The target is a bacterial ribosomal protein L7Ae/L30e/S12e/Gadd45 domain-containing protein.

Target sequence: MDDIIRLAYKAGKLSIGRTQVMKSINRSKLIIMTYDFSSKEKFVKMFKKLGKSFLIIKKSKFQLGEVLNRDEVGIISINDENFFKLLKRRLEDDMVGCWAGSELSWDSKQ

Starting nanobody, numbered sequentially along the chain: QVKLQESGGGLVQPGESLTLSCAVSVRGFSRYEYGWYRQAPGKQREMVASINSDGSTEYLDSVKGRFTVSRDNTKNTVKLQMNSLKPEDTAIYYCNAGVRNGGVVLMYWGQGTQVTVSS

A model of the two together, with the target as the first chain:
């Protein structure tokens, strides 16, 4: 995942931080938030109403900042369909793995 | 993967009713949240109605009391009953499936069906 995020950043296809993400929301394909991003629940509710895919990662704001060679970063947006497709495929493979196990025990808790 | 196919759109007069239907091809249909979104020309796509796996529903304020979303876990279908249609309801209506696994929410879309309410 970090590799795709870095490539999207180098390609100018990443919005970084709350202000940029909200400015680019119409172009956004996938929003990524850290587990310690403040107001996650409010943003999740808004992204659902807009029909945006999103991901909450196990990285802290500090750890995501390190991926991007920046200070703390709590939220980013992938604004490119091709980078989104690459990430989506990896996320779906993980969900299919959980789905295969969850066909026996799918976790529908959110 | 997840495949969604809408039907039931059309041209109607104000005050008339339409029923939209969404045929869903997916493993584990009952575990998804489904919804209907609409997009008018030049406007942002907006959620119209959603129905969770437990049957709980949510509606856009302007359609409350007129629109009803339902799901049939036996037939793998999602429906939107639209009553008392108004010209401002004119839009492309999209069926949506949302899947959540922990902190991941992915949205899947149908191709849309046009609803036109004559002015």
């Amino acid at each position: 995942m970090d590799d795709i995020i870095r490539l999207a950043y180098k390609a100018g296809k990443l919005s970084i931080g709350r202000t940029q993400v909200m400015k680019s929301i119409n172009r956004s394909k996938l929003i990524i938030m850290t587990y310690d991003f403040s107001s996650k629940e409010k943003f999740v509710k808004m992204f659902k109403k807009l029909g945006k895919s999103f991901l909450i990662i196990k990285k802290s704001k500090f750890q995501l900042g390190e991926v991007l060679n920046r200070d703390e970063v709590g939220i980013i947006s992938i604004n490119d369909e091709n980078f989104f497709k690459l990430l989506k495929r990896r996320l779906e493979d993980d969900m299919v793995g959980c789905w295969a196990g969850s066909e026996l025990s799918w976790d529908s808790k959110q | 993967q997840v495949k969604l196919q809408e039907s039931g759109g059309g041209l109607v007069q104000p005050g008339e009713s339409l029923t939209l239907s969404c045929a869903v091809s997916v493993r584990g249909f009952s575990r998804y949240e489904y919804g209907w979104y609409r997009q008018a020309p030049g406007k942002q796509r907006e959620m119209v109605a959603s129905i969770n796996s437990d049957g709980s529903t949510e509606y856009l304020d302007s359609v409350k009391g007129r629109f009803t979303v339902s799901r049939d876990n036996t037939k793998n279908t999602v429906k939107l009953q639209m009553n008392s249609l108004k010209p401002e309801d004119t839009a492309i209506y999209y069926c949506n499936a949302g899947v959540r696994n922990g902190g991941v929410v992915l949205m899947y879309w149908g191709q849309g069906t046009q609803v036109t309410v004559s002015s």

All structures and outcomes here come from computation, and no affinity was measured.

The first trial made the swap L106I in CDR3: a worse binder, by prediction. The binder's Leu106 had packed against target helix residues Lys88, Leu91 and Met95, whereas the isoleucine variant could not be docked reliably. Branching nearer the backbone may have spoiled the fit.

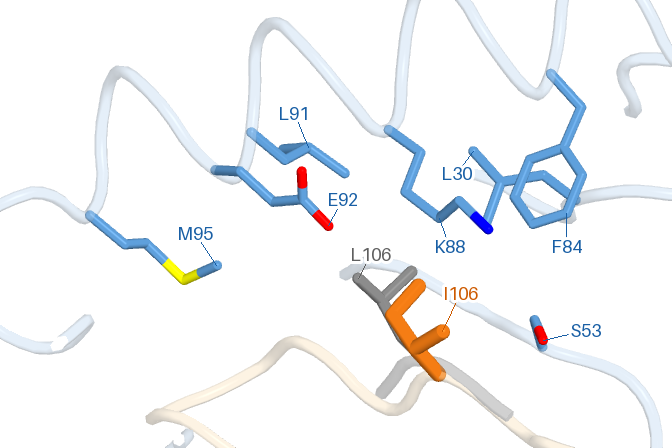
L106I near target Lys88, Leu91 and Met95, with the old side chain gray, the new one orange and target residues blue. Here and below, any dashes link polar atoms that lie close in one sampled model; the text goes by what most predictions agree on, which may be fewer bonds.

The Y108S variant was compared with the running best, still the starting design, and its predicted binding was worse. Tyr108 in CDR3 had rested on the target's Lys88 and Glu92, hydrogen-bonding to the latter. Serine, perhaps too short to reach them, left the binder's placement uncertain.

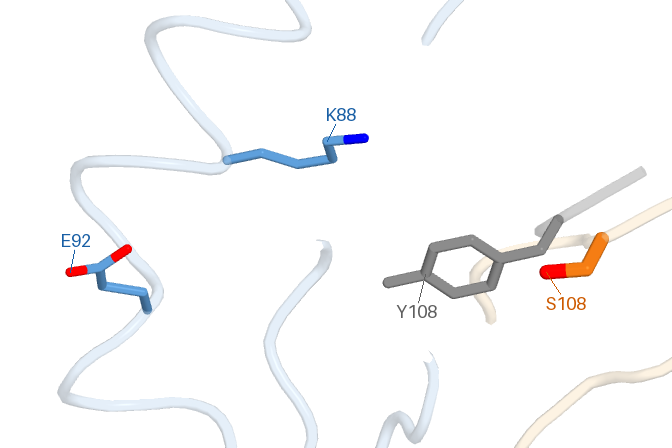
Y108S beside target Lys88 and Glu92.

With M107H in CDR3, modelled engagement likely intensified. Methionine had packed on target Gly51 and made a backbone hydrogen bond to Ser53. Histidine kept both and added Lys52, while the binder's Tyr37 gained target Leu50. A flat ring may sit well against this loop. The variant became the running best.

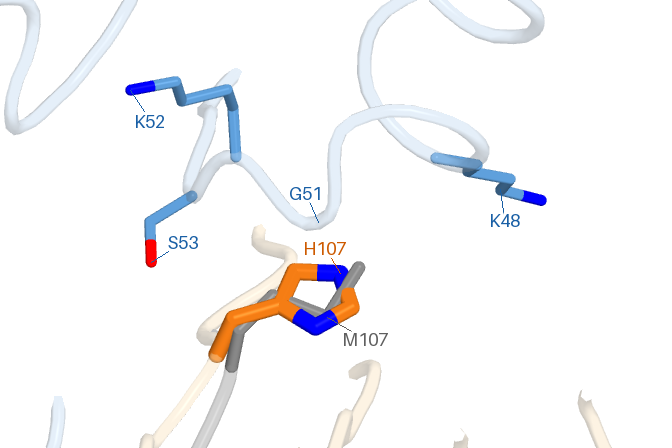
M107H with target Gly51, Lys52 and Ser53.

V105T, also in CDR3, gave a predicted weaker binder. Both residues packed on target Phe54 and hydrogen-bonded to it backbone to backbone. Threonine has nearly valine's shape, so the cost probably came from placing a hydroxyl against a nonpolar surface.

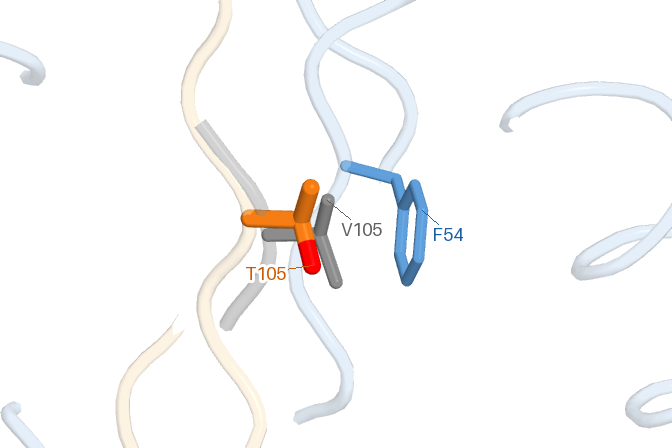
V105T against target Phe54.

The H107Q variant's computed binding was judged worse than that of the running best. Glutamine retained histidine's contacts with target Gly51, Lys52 and Ser53, but the binder shifted. Its Glu33 gained a salt bridge to target Lys48, and its Tyr37 left target Leu50. The rigid ring may have seated the loop better than a flexible chain could.

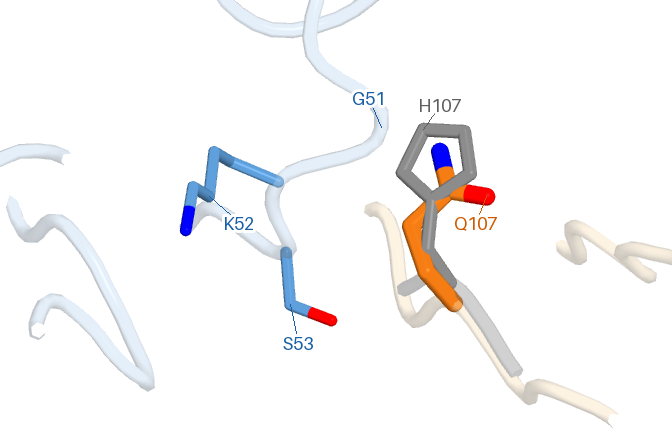
H107Q with target Gly51, Lys52 and Ser53.

After R100K in CDR3, predicted engagement likely remained steady. Arginine had packed on target Gln110 while lying near the similarly charged Lys48. In a shifted complex, lysine only grazed target Met95. Lost packing and eased repulsion may have cancelled, and arginine stayed.

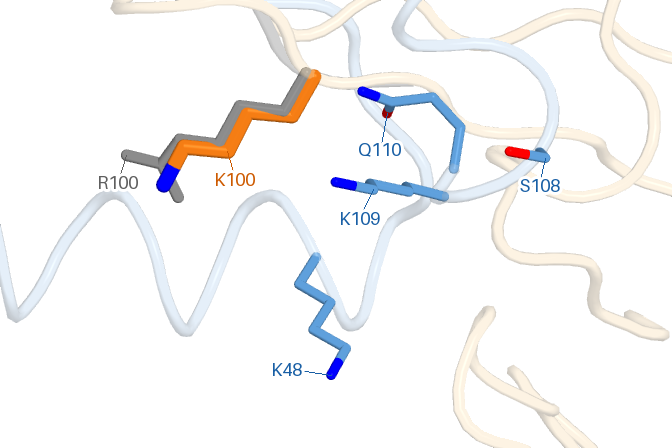
R100K with target Lys48 and Gln110.

N96S, at the base of CDR3, produced a worse binder in the model. Asparagine had brushed target Gly51, and serine made no lasting contact. The binder's Leu106 lost target Met95, while its Val105 gained target Trp106. Its Arg45 hydrogen-bonded to the target's Leu50 backbone but approached the positive Lys52. Asparagine may have mattered by supporting the loop.

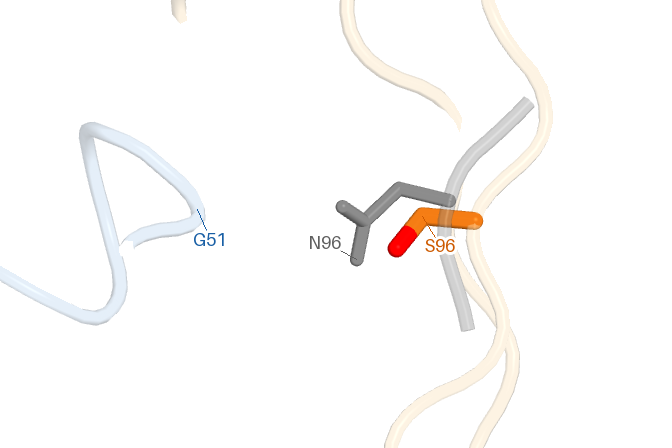
N96S near target Gly51.

Set against the running best, L106Y was predicted to bind far worse. Leucine had packed on target Leu91 and Met95, but tyrosine yielded no dependable complex. A large ring tipped with a hydroxyl was probably hard to accommodate against these nonpolar side chains.

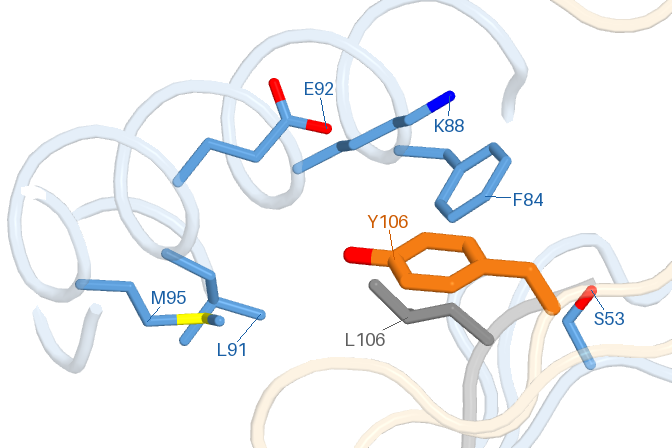
L106Y near target Phe84, Leu91 and Met95.

With V104L in CDR3, computed engagement likely strengthened. Valine had packed on target Leu91, and the longer leucine reached Leu55 on the strand, plausibly filling the nonpolar space better. The binder's Leu106 traded target Met95 for Phe84, its Asn101 gained target Trp99, and its Tyr108 lost the hydrogen bond to target Glu92. This swap joined M107H in the running best.

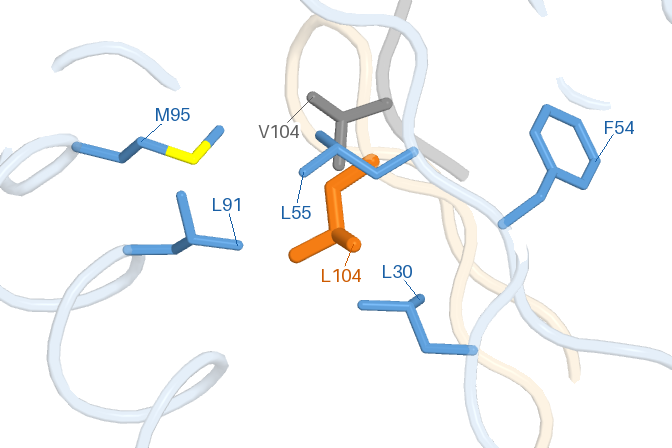
V104L with target Leu55, Leu91 and Met95.

G98Q in CDR3 gave a better predicted binder. Glycine had made no stable contact, and glutamine only skimmed target Lys48. The binder moved, its Arg45 hydrogen-bonding to the target's Leu50 backbone and its Asn101 leaving target Trp99. So light a touch hardly explains the gain, which may have come from restraining the loop. The swap was carried forward.

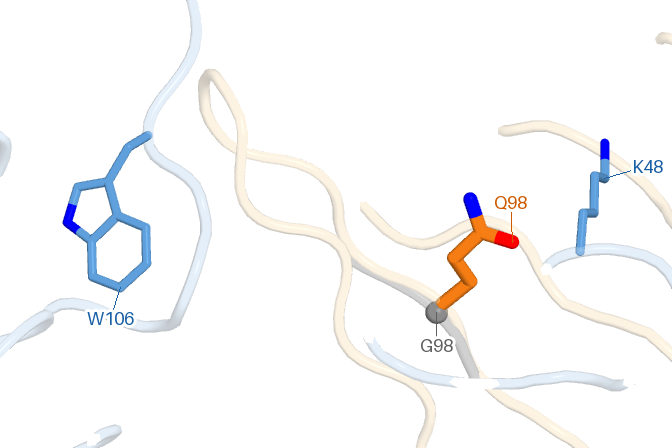
G98Q with target Lys48 and Trp106.

The G28S variant's predicted binding was judged equivalent to that of the running best. This CDR1 glycine had no persistent target contact, and serine scarcely reached target Glu103. Glycine was retained.

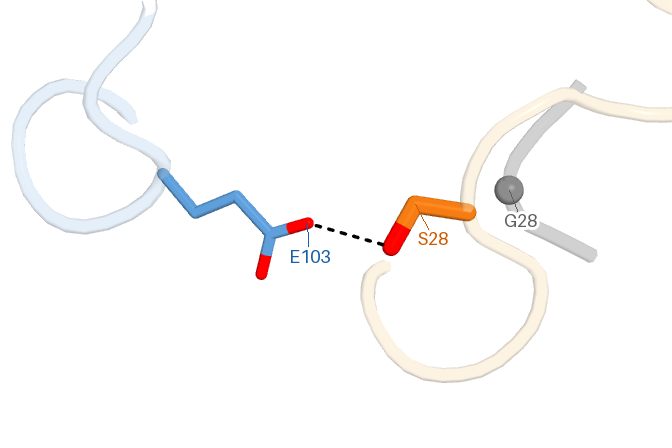
G28S near target Glu103.

With N101D, modelled engagement likely held level. The CDR3 asparagine had packed on target Met95, and the similarly shaped aspartate touched both Met95 and Cys98. The added charge brought no evident benefit and was not kept.

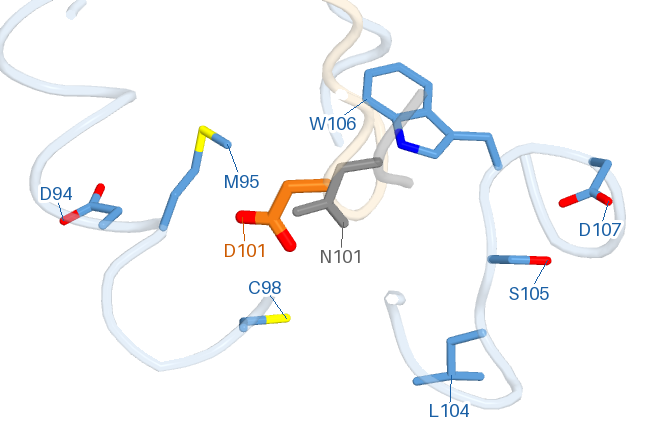
N101D with target Met95 and Cys98.

R31Y in CDR1 made no appreciable change in predicted binding. Neither arginine nor tyrosine held a contact with the target, which probably explains why such different chemistry mattered so little. Arginine remained.

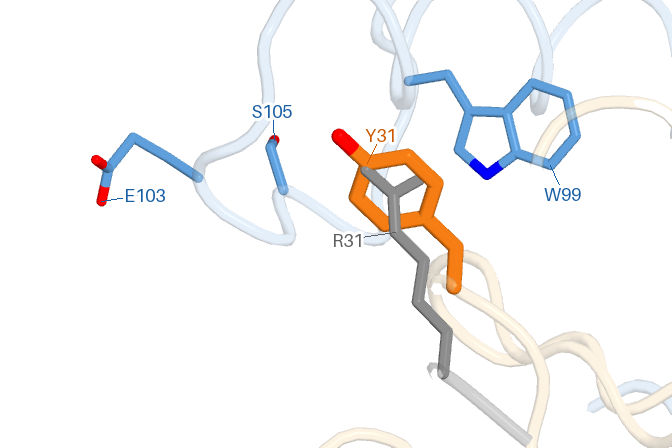
R31Y with target Trp99, Glu103 and Ser105.

For G103A in CDR3, computed binding was worse than for the running best. Alanine kept glycine's backbone hydrogen bond with target Ile56 and added packing on Ile56 and Trp106. The binder shifted, and its Arg100 also met target Trp106. The extra contacts did not help, possibly because the methyl group strained the pairing of the backbones.

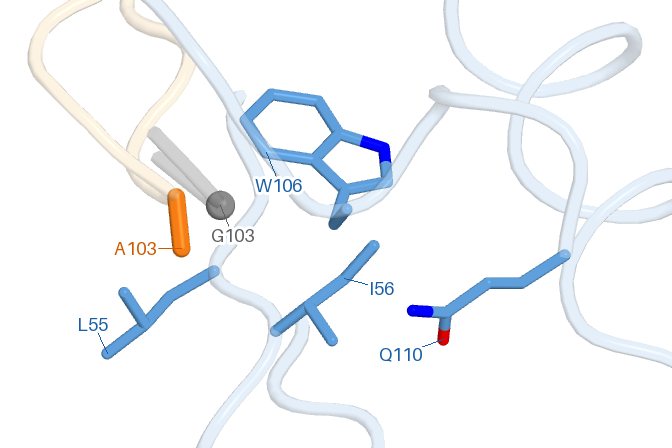
G103A with target Ile56 and Trp106.

Under Y32T, predicted engagement likely stayed as it was. Neither residue at this CDR1 position touched the target consistently, so the ring apparently contributed little to the interface. The swap was not adopted.

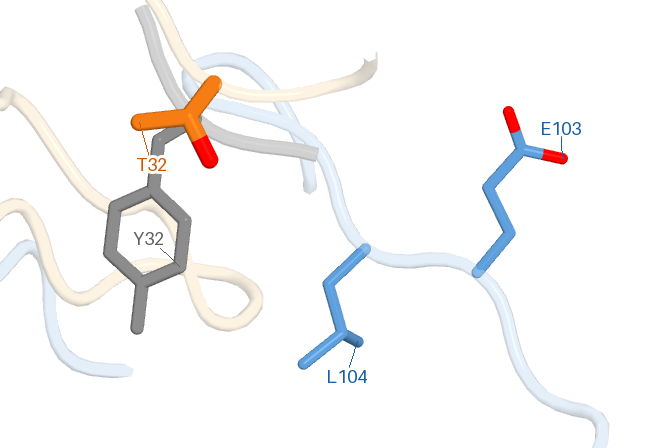
Y32T with target Glu103 and Leu104.

R27K in CDR1 left computed binding about the same. Arginine no longer had a regular target contact, and lysine made none. Elsewhere, the binder's Arg100 gained target Trp106 and its Tyr37 lost target Leu50. The running best stood.

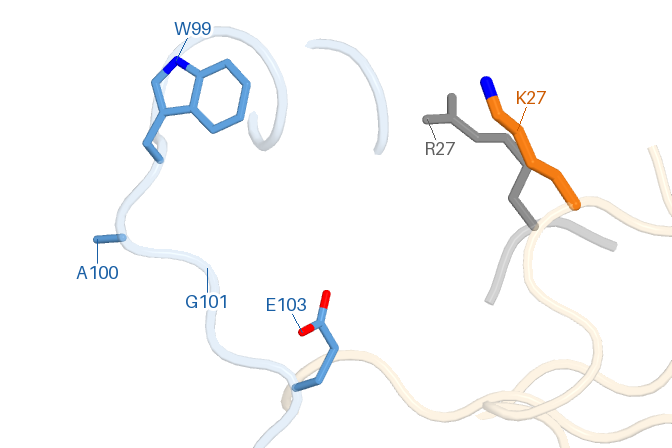
R27K with target Trp99 and Glu103.

The N101R variant was predicted to bind on a par with the running best. Arginine merely brushed target Met95, on which asparagine had packed. With both charges tolerated here, the position seemed undemanding, and asparagine stayed.

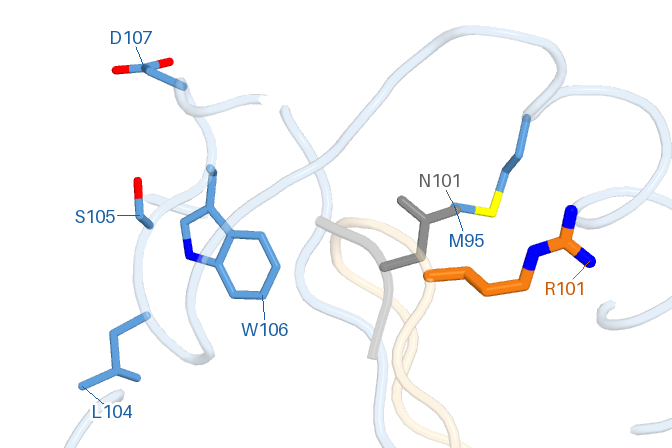
N101R near target Met95.

With L106F, modelled engagement likely faded. Phenylalanine kept leucine's packing on target Phe84 and Lys88 and added Ser53 and Trp99. However, the binder's Leu104 lost target Leu91 and its Asn101 lost target Met95. The ring may have won its contacts by displacing its neighbors.

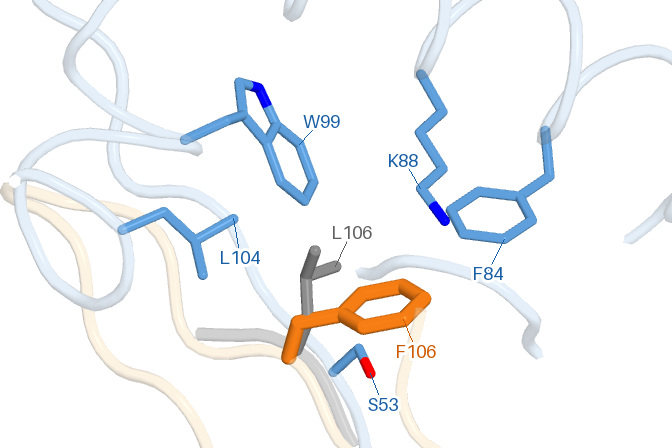
L106F with target Ser53, Phe84, Lys88 and Trp99.

Y108K brought no real change in predicted binding. By then tyrosine only grazed target Lys88, and lysine placed a like charge beside it. The binder shifted, and its Tyr37 and Gln44 left target Leu50. The contacts do not explain why this cost so little, though tyrosine had little left to lose. The swap was not kept.

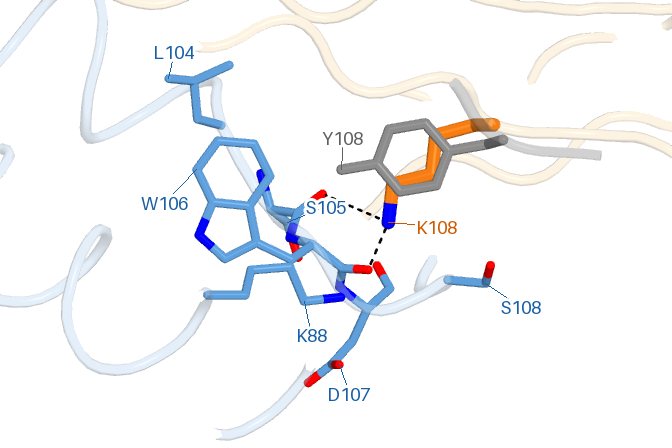
Y108K near target Lys88.

The best design overall combined G98Q, V104L and M107H. It was predicted to bind far better than the starting nanobody, with a confidently modelled interface.

Final sequence: QVKLQESGGGLVQPGESLTLSCAVSVRGFSRYEYGWYRQAPGKQREMVASINSDGSTEYLDSVKGRFTVSRDNTKNTVKLQMNSLKPEDTAIYYCNAQVRNGGLVLHYWGQGTQVTVSS

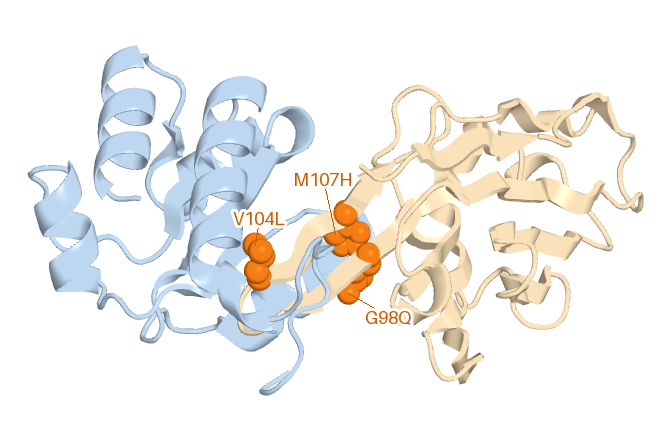
The final complex, with the target pale blue, the binder pale orange and the side chains that differ from the start as orange spheres.

For this target, the predictions favor a CDR3 that runs along the exposed strand, with binder positions 103, 105 and 107 making backbone hydrogen bonds to target Ile56, Phe54 and Ser53. They favor glycine at 103, nonpolar valine at 105 against target Phe54, and a histidine ring at 107 over target Gly51 and Lys52. In between, leucine at 104 suits target Leu55 and Leu91, and leucine at 106 suits target Phe84 and Lys88. Asparagine at 96 and glutamine at 98 are preferred, perhaps as supports for the loop.

Outside CDR3, the modelled interface uses the binder's Glu33 and Glu58 for salt bridges to target Lys48. Binder framework residues Tyr37, Gln44, Arg45, Met47 and Trp109 cover the target from Lys48 to Gly51. None of these binder positions was varied, so their requirements remain untested.

The predictions disfavor isoleucine or aromatic rings at binder position 106, a hydroxyl at 105, even a methyl at 103, glutamine at 107 and serine at 96. Serine at 108 also fared poorly while tyrosine still reached target Glu92. The swaps tried in CDR1 and at 100 and 101 made little difference. Overall, the models favor a close fit along the strand and neighboring helix over simply adding contacts.